The target is an archaeal 4Fe-4S ferredoxin-type domain-containing protein.

Target sequence: MEYITGITSCGRTWVPTFVVRSNINDCGCCGKCFKICGRGVFEYIDHPDSDDLCGAKVMTVAHPGNCIGCGACARGCPKKNIVCEPKAR

Starting minibinder: GLIPDGEPIPQKKVDAVADEVEDILIEGGASDKTAKSAATITRKAAKAEKGDDAIALIIQQVDAQLKKDGVDDLLIAITNDAIVDILDS

This is the structural model for those sequences.
């Protein structure tokens, strides 16, 4: 399987990792992925089963097609809840 | 969205991230003008907000400038990854 890859001007490879999914049940609702994603991949939703007193909003992958593969959201998630993977060509 | 309670980014980190953004862009083949503009934007955005809002503003404004300058999404993704890595550590 061939993956989308990039080559820097000095010939080094960098492999973009595109958002695949997140688990809304594991989300801590900190908002970091929403803030750091410059392409609007994430949106808040009400947790469908929430009886949490804080009015439980969770982050969902709403627009995965906007993702450019930087992997920043997965790196920044304190719950390690976001999955980013290389994308097949 | 969330209103961050973060601290101002220390000047040492502001300089580190701005320099890294410039270096990444030069190494990736962007023009000196584009790299310098992105570093300037990084410094200004880092001082305009605090904590995670500063990170988000940097990414938003750098992304917009790099797209305008014709930088490809792969190089932008590398830049965004580095911004989060430096500022979220």
């Amino acid at each position: 399987m061939e993956y989308i890859t990039g080559i820097t001007s000095c010939g080094r490879t960098w492999v973009p990792t595109f958002v695949v999914r997140s688990n809304i049940n594991d989300c801590g609702c900190c908002g970091k992925c929403f803030k750091i994603c410059g392409r609007g991949v994430f949106e808040y939703i009400d947790h469908p089963d929430s009886d949490d007193l804080c009015g439980a909003k969770v982050m969902t992958v709403a627009h995965p097609g906007n993702c450019i593969g930087c992997g920043a959201c997965a790196r920044g998630c304190p719950k390690k809840n976001i999955v980013c993977e290389p994308k097949a060509r | 969205g969330l209103i961050p309670d973060g601290e101002p980014i220390p000047q040492k980190k502001v300089d580190a991230v701005a320099d890294e953004v410039e270096d990444i862009l030069i190494e990736g083949g962007a023009s000196d003008k584009t790299a310098k503009s992105a570093a300037t934007i990084t410094r200004k955005a880092a001082k305009a907000e605090k904590g995670d809002d500063a990170i988000a503003l940097i990414i938003q404004q750098v992304d917009a400038q790099l797209k305008k300058d014709g930088v490809d999404d792969l190089l932008i993704a590398i830049t965004n990854d580095a911004i989060v890595d430096i500022l979220d550590s």

Every structure and binding outcome here is a prediction, and nothing has been measured.

## Trial 1: D63Q and D88Q

Two binder aspartates become glutamine: D63 on helix 3, which forms a salt bridge with target R39, and D88 on helix 4, which grazes target K32. The variant ranks worse than the parent sequence, meaning the best design so far, and is dropped. It cannot be placed reliably on the target, but losing the charge opposite R39 is a plausible cause.

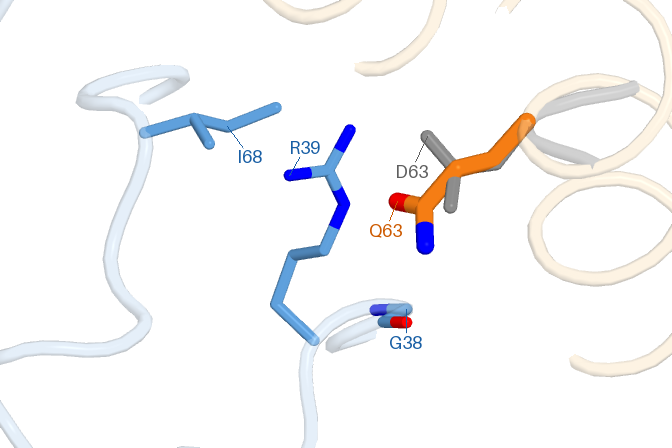
D63Q beside target G38, R39 and I68, with the old side chain gray, the new one orange and target residues blue. Throughout, dashed lines are the polar contacts of just the one model drawn; a bond that most other predictions lack is treated as absent in the text.

## Trial 2: L74A and I78V

Both swaps shorten side chains on binder helix 4, where L74 rests against target G6, W14 and P16, and I78 also meets W14. The predicted effect is negative. No convincing complex emerges, probably because the smaller residues cover less of the tryptophan.

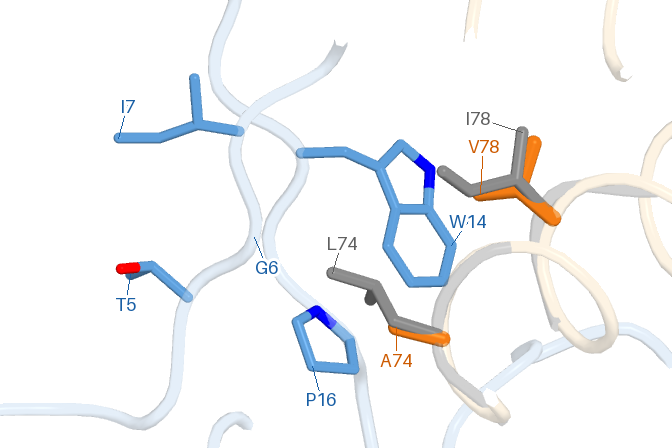
L74A and I78V near target G6, W14 and P16.

## Trial 3: D73W and D81E

Binder D73 pairs with target R39 and touches I68, while binder D81 pairs with target R75. With tryptophan and glutamate in their places, the ranking is about the same, and the parent sequence stays. E81 keeps its salt bridge, and W73 lies against target F18 and I68, so added nonpolar contact may offset the lost charge pair.

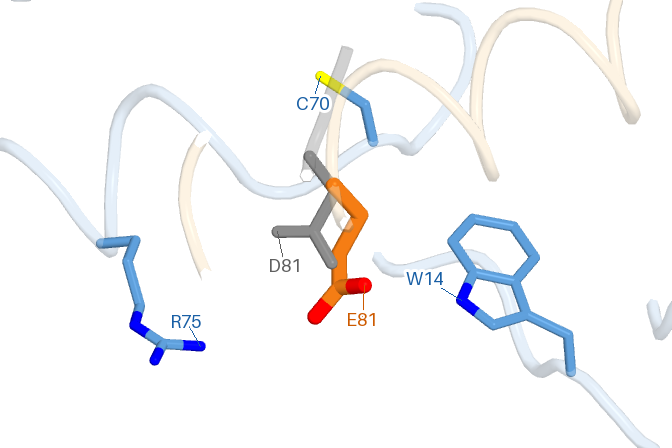
D81E with target W14, C70 and R75.

## Trial 4: G1L and L74E

The binder's first residue, which has no steady target contact, becomes leucine, and L74 becomes glutamate opposite target G6, W14 and P16. This pair comes out behind in the prediction. Its placement is uncertain, though a carboxylate on a nonpolar patch is the likelier culprit.

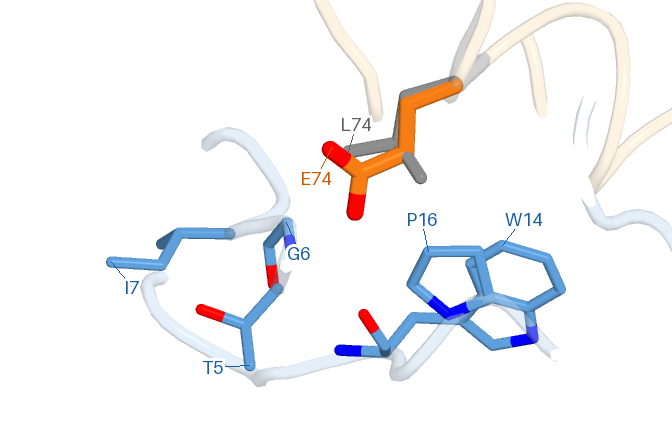
L74E facing target G6, W14 and P16.

## Trial 5: E27N and I59K

E27, on binder helix 1, hydrogen-bonds to target S9, touches C10 and forms a salt bridge with R12. I59, on helix 3, leans on target I36. Swapping them for asparagine and lysine is computed to be unfavorable. There is no dependable model to inspect, but lysine would bring a charge into a contact between two isoleucines, and asparagine cannot keep the salt bridge.

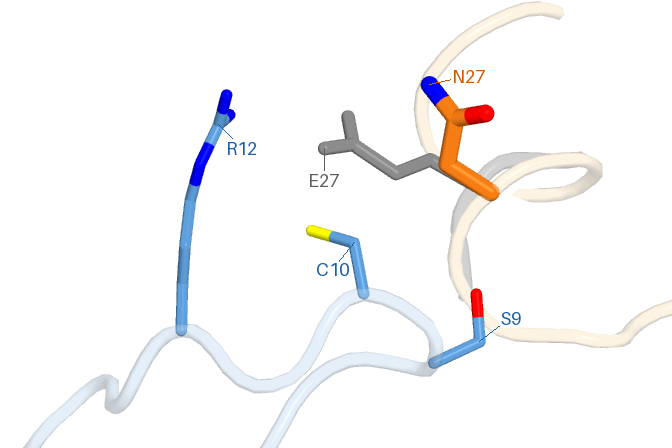
E27N beside target S9, C10 and R12.

## Trial 6: I55E and D88Q

These swaps alter two marginal binder residues: I55 brushes target I36, and D88 brushes target K32. The prediction is essentially unchanged, and neither is kept. E55 gains a salt bridge with K32, while Q88 only skims target K32, R75 and G76. A peripheral charge pair may earn little in competition with water.

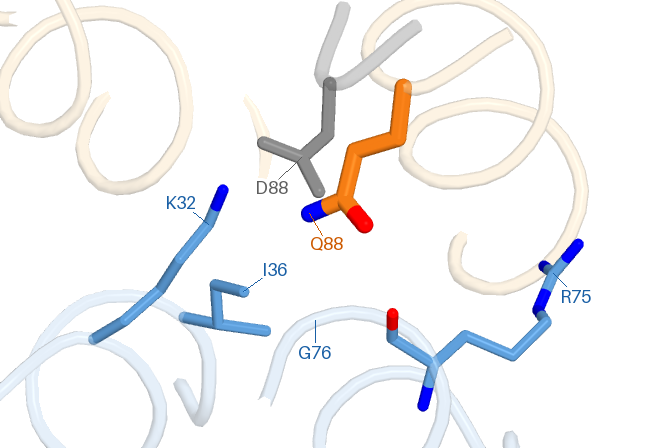
D88Q among target K32, I36, R75 and G76.

## Trial 7: E27V and I55L

Valine replaces binder E27, the partner of target S9, C10 and R12, and leucine replaces I55 at the edge of target I36. The variant ranks level with the parent sequence, which stays. V27 merely touches S9, and L55 has no steady contact, suggesting that the polar bonds of E27 contribute less than their appearance implies.

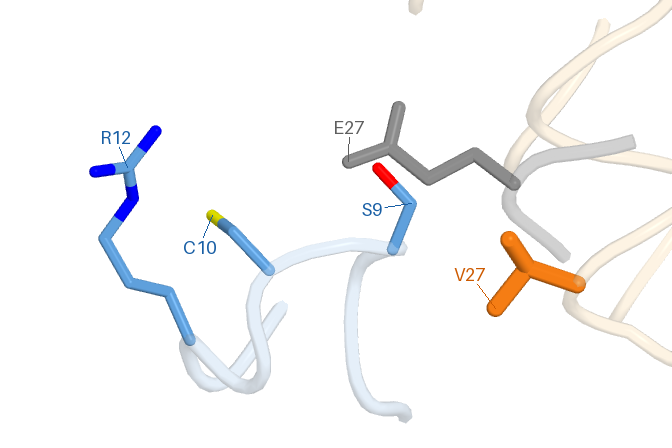
E27V near target S9, C10 and R12.

## Trial 8: A56D

A56, on binder helix 3, sits against target K35. Aspartate here is expected to reduce affinity. Although an acid beside a lysine looks attractive, the binder finds no well-defined position. Perhaps the spot fits a methyl group but leaves a carboxylate crowded and cut off from water.

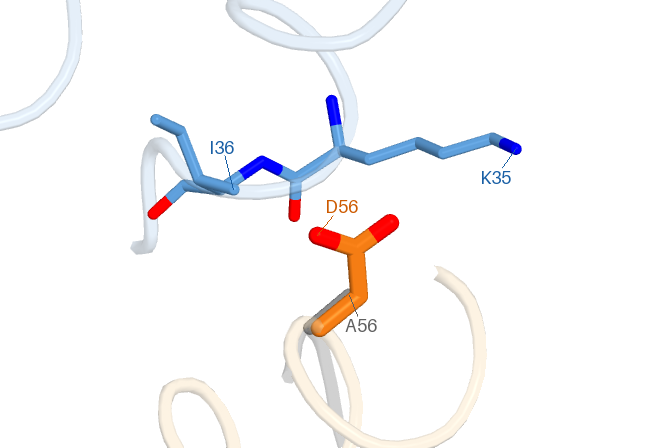
A56D next to target K35 and I36.

## Trial 9: N80W and D88Q

Binder N80, which contacts target C70, becomes tryptophan, and D88, just within reach of target K32, again becomes glutamine. The pair ranks worse. The resulting geometry is unclear, but D88Q is tolerated in trial 6, so suspicion falls on the bulk of the indole ring.

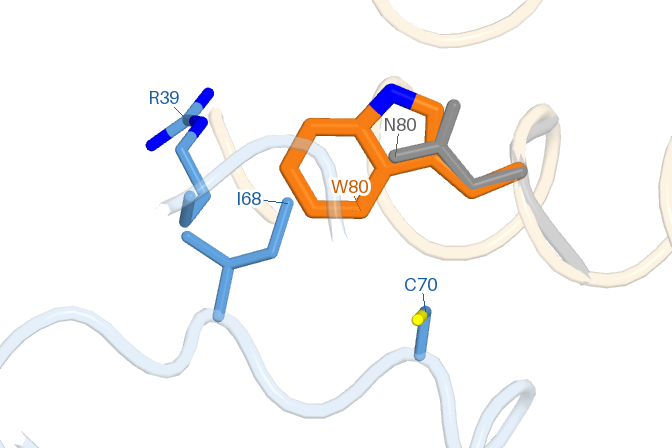
N80W with target R39, I68 and C70.

## Trial 10: E27K and K67L

One swap reverses the charge of binder E27, opposite target R12. The other puts leucine at binder K67, which touches the similarly charged target R39. The predicted effect is neutral, and neither is carried forward. K27 contacts target S9, and L67 still meets R39. Both positions may be permissive, or relief of repulsion may balance the lost bonds.

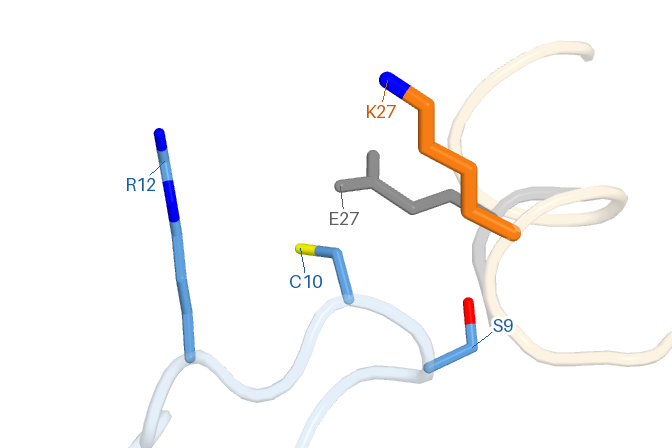
E27K alongside target S9, C10 and R12.

## Trial 11: A77E

A77, on binder helix 4, nestles among target W14, I68 and C70. The glutamate variant comes out behind in the prediction. It has no trustworthy bound arrangement, most likely because this tight, nonpolar site cannot accommodate a long, charged side chain.

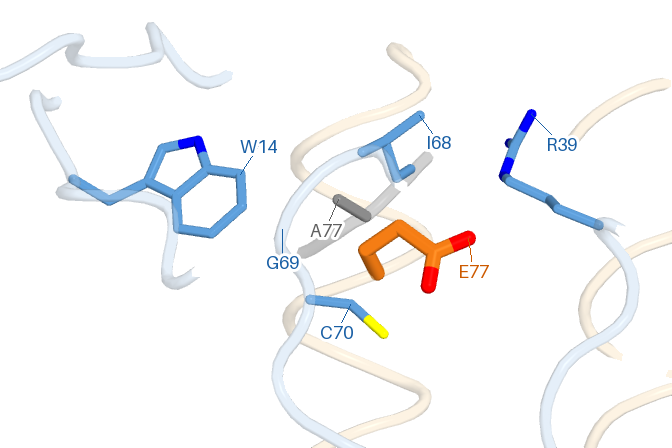
A77E amid target W14, I68 and C70.

## Trial 12: D52R and I76S

Binder D52 lies against target K32, and binder I76 against target I68. Changing them to arginine and serine has a negative predicted effect. The complex is too uncertain to separate two reasonable explanations: arginine may repel K32, and serine gives up hydrophobic contact with I68.

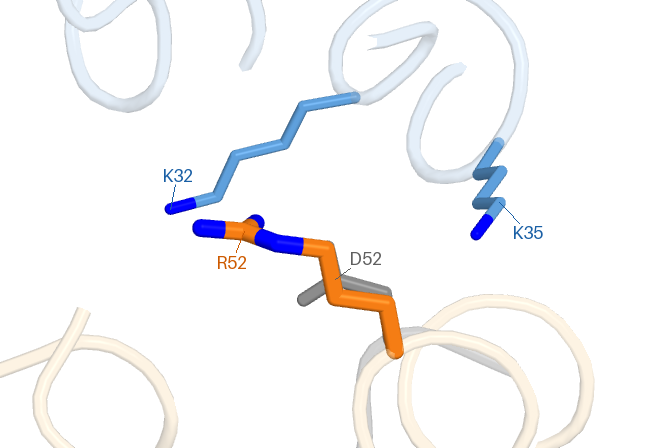
D52R near target K32 and K35.

## Trial 13: D52F

Binder D52, the helix 3 neighbor of target K32, now becomes phenylalanine with no accompanying swap. This ranks far better and becomes the parent sequence. The ring lies against both K32 and I36 of the target's helix, whose aliphatic surface probably suits it better than a carboxylate. The binder also shifts, so that its D5 forms a salt bridge with K32 and its Q60 hydrogen-bonds to the backbone of target K35. Those contacts may supply part of the gain.

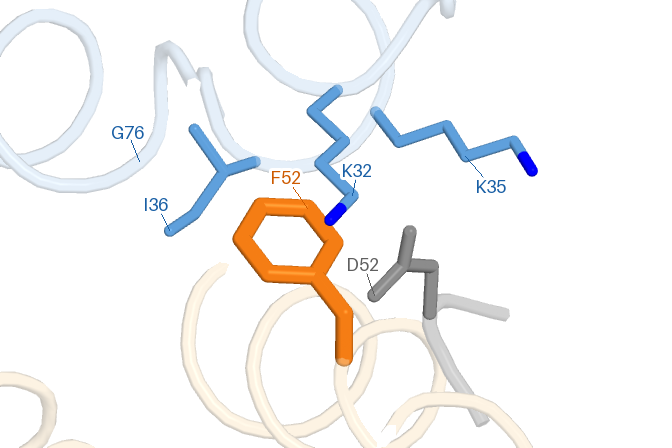
D52F with target K32, K35, I36 and G76.

## Trial 14: L74K

In the new parent sequence, binder L74 still covers target G6, W14 and P16. Lysine in its place is computed to be strongly unfavorable, and the binder no longer docks convincingly. Taken with the alanine and glutamate variants, this single swap argues that the patch needs a sizeable, uncharged hydrophobic residue.

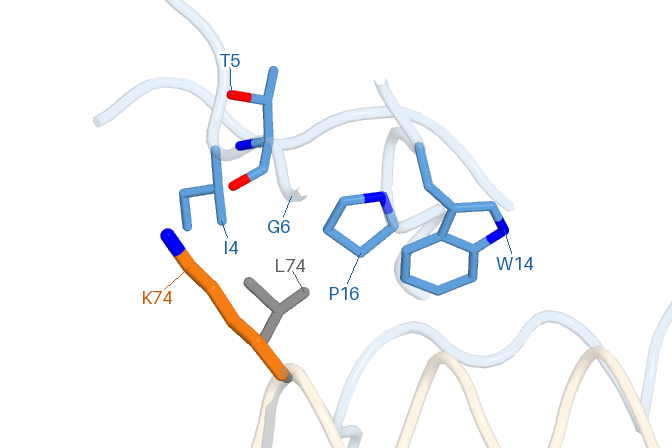
L74K opposite target G6, W14 and P16.

## Trial 15: F52D and D73W

Binder F52, against target K32 and I36, reverts to aspartate, while D73, against target R39 and I68, becomes tryptophan. The variant comes out far behind in the prediction. D52 forms a salt bridge with K32 but loses I36, and W73 again trades R39 for target F18. The binder shifts, losing the bonds made by its D5 and Q60 while regaining some contacts through its E27, K67 and D85. Since D73W is tolerated in trial 3, the missing phenylalanine is the likely cause.

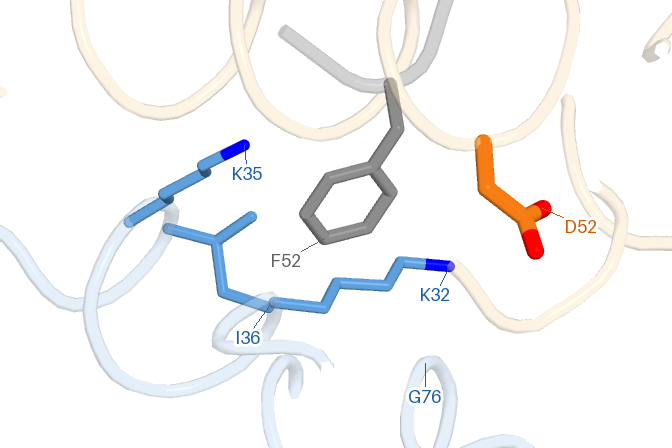
F52D beside target K32, K35, I36 and G76.

## Trial 16: Q60R and I78M

Binder Q60 hydrogen-bonds to the backbone of target K35, and binder I78 touches target W14. Swapping in arginine and methionine is expected to enhance affinity, and both join the parent sequence. R60 bonds to the backbone of target K35 and C37 and rests on G38, plausibly because arginine can donate to several carbonyls at the end of a helix. M78 keeps W14 and also reaches target T8. Either swap, or both, could be responsible.

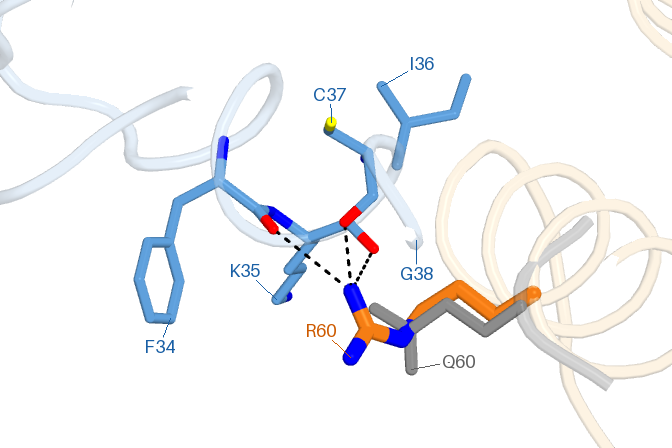
Q60R with target F34, K35, C37 and G38.

## Trial 17: L2P and D88F

In the current parent sequence, binder loop residue L2 has no steady target contact, and D88 only grazes target R75. With proline and phenylalanine there, the design comes out ahead in the prediction, and both are kept. P2 makes no steady contact either, while F88 settles against target I36, R75 and G76. Binder D81 loses its salt bridge with R75. The aromatic contact is the more obvious explanation for the gain, though an effect of proline on the loop cannot be excluded.

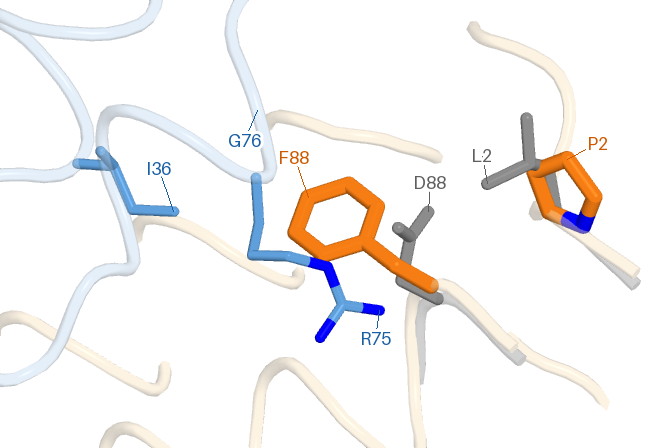
The D88F and L2P variant, with target I36, R75 and G76.

## Trial 18: N80L and D81N

On binder helix 4, N80 touches target C70, and D81 now lies against target W14 and hydrogen-bonds to it. The change to leucine and asparagine is computed to be favorable, and both are carried forward. L80 keeps the C70 contact with a nonpolar side chain, smaller than the tryptophan of trial 9. N81 retains the W14 interactions and adds a hydrogen bond to the C70 backbone, probably because an amide can donate where a carboxylate cannot. Their separate contributions are unknown.

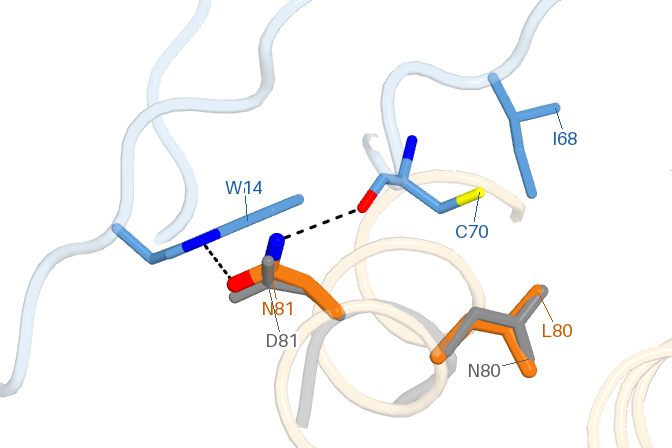
D81N and N80L near target W14, I68 and C70.

## What the predictions favor

The best design overall is that of trial 18, which carries L2P, D52F, Q60R, I78M, N80L, D81N and D88F and ranks far better than the start.

Final sequence: GPIPDGEPIPQKKVDAVADEVEDILIEGGASDKTAKSAATITRKAAKAEKGFDAIALIIRQVDAQLKKDGVDDLLIAMTLNAIVDILFS

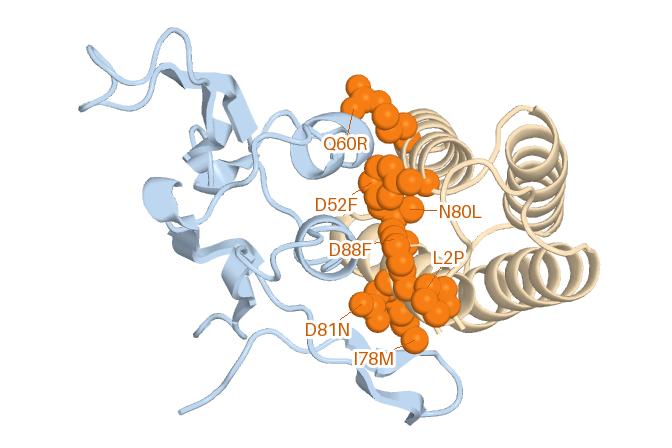
The final complex, with the target pale blue, the binder pale orange and side chains that differ from the start as orange spheres.

The predictions favor a largely hydrophobic face on binder helices 3 and 4. Around target W14, I68 and C70, that means leucine at binder position 74 and a small residue at 77, with less direct support for isoleucine at 76, methionine at 78 and leucine at 80. Against the target helix bearing K32 and I36, phenylalanine at 52 gives the clearest predicted gain, alongside a small A56 and a nonpolar I59. A second phenylalanine at 88, by target R75 and G76, also appears useful.

Among polar groups, the predictions seem to favor donors to the target's backbone: arginine at 60, which reaches F34, K35 and C37 in the final model, and asparagine at 81. The acid at 63, opposite target R39, is probably worth keeping, whereas binder positions 27, 55, 67 and 73 tolerate some change.

The things to avoid are a charge at 74, an acid at 56 or 77, and probably lysine at 59 or tryptophan at 80. Although the target site is rich in lysine and arginine, no added acid improves the ranking, and the predictions instead favor covering the nonpolar surface between those charges.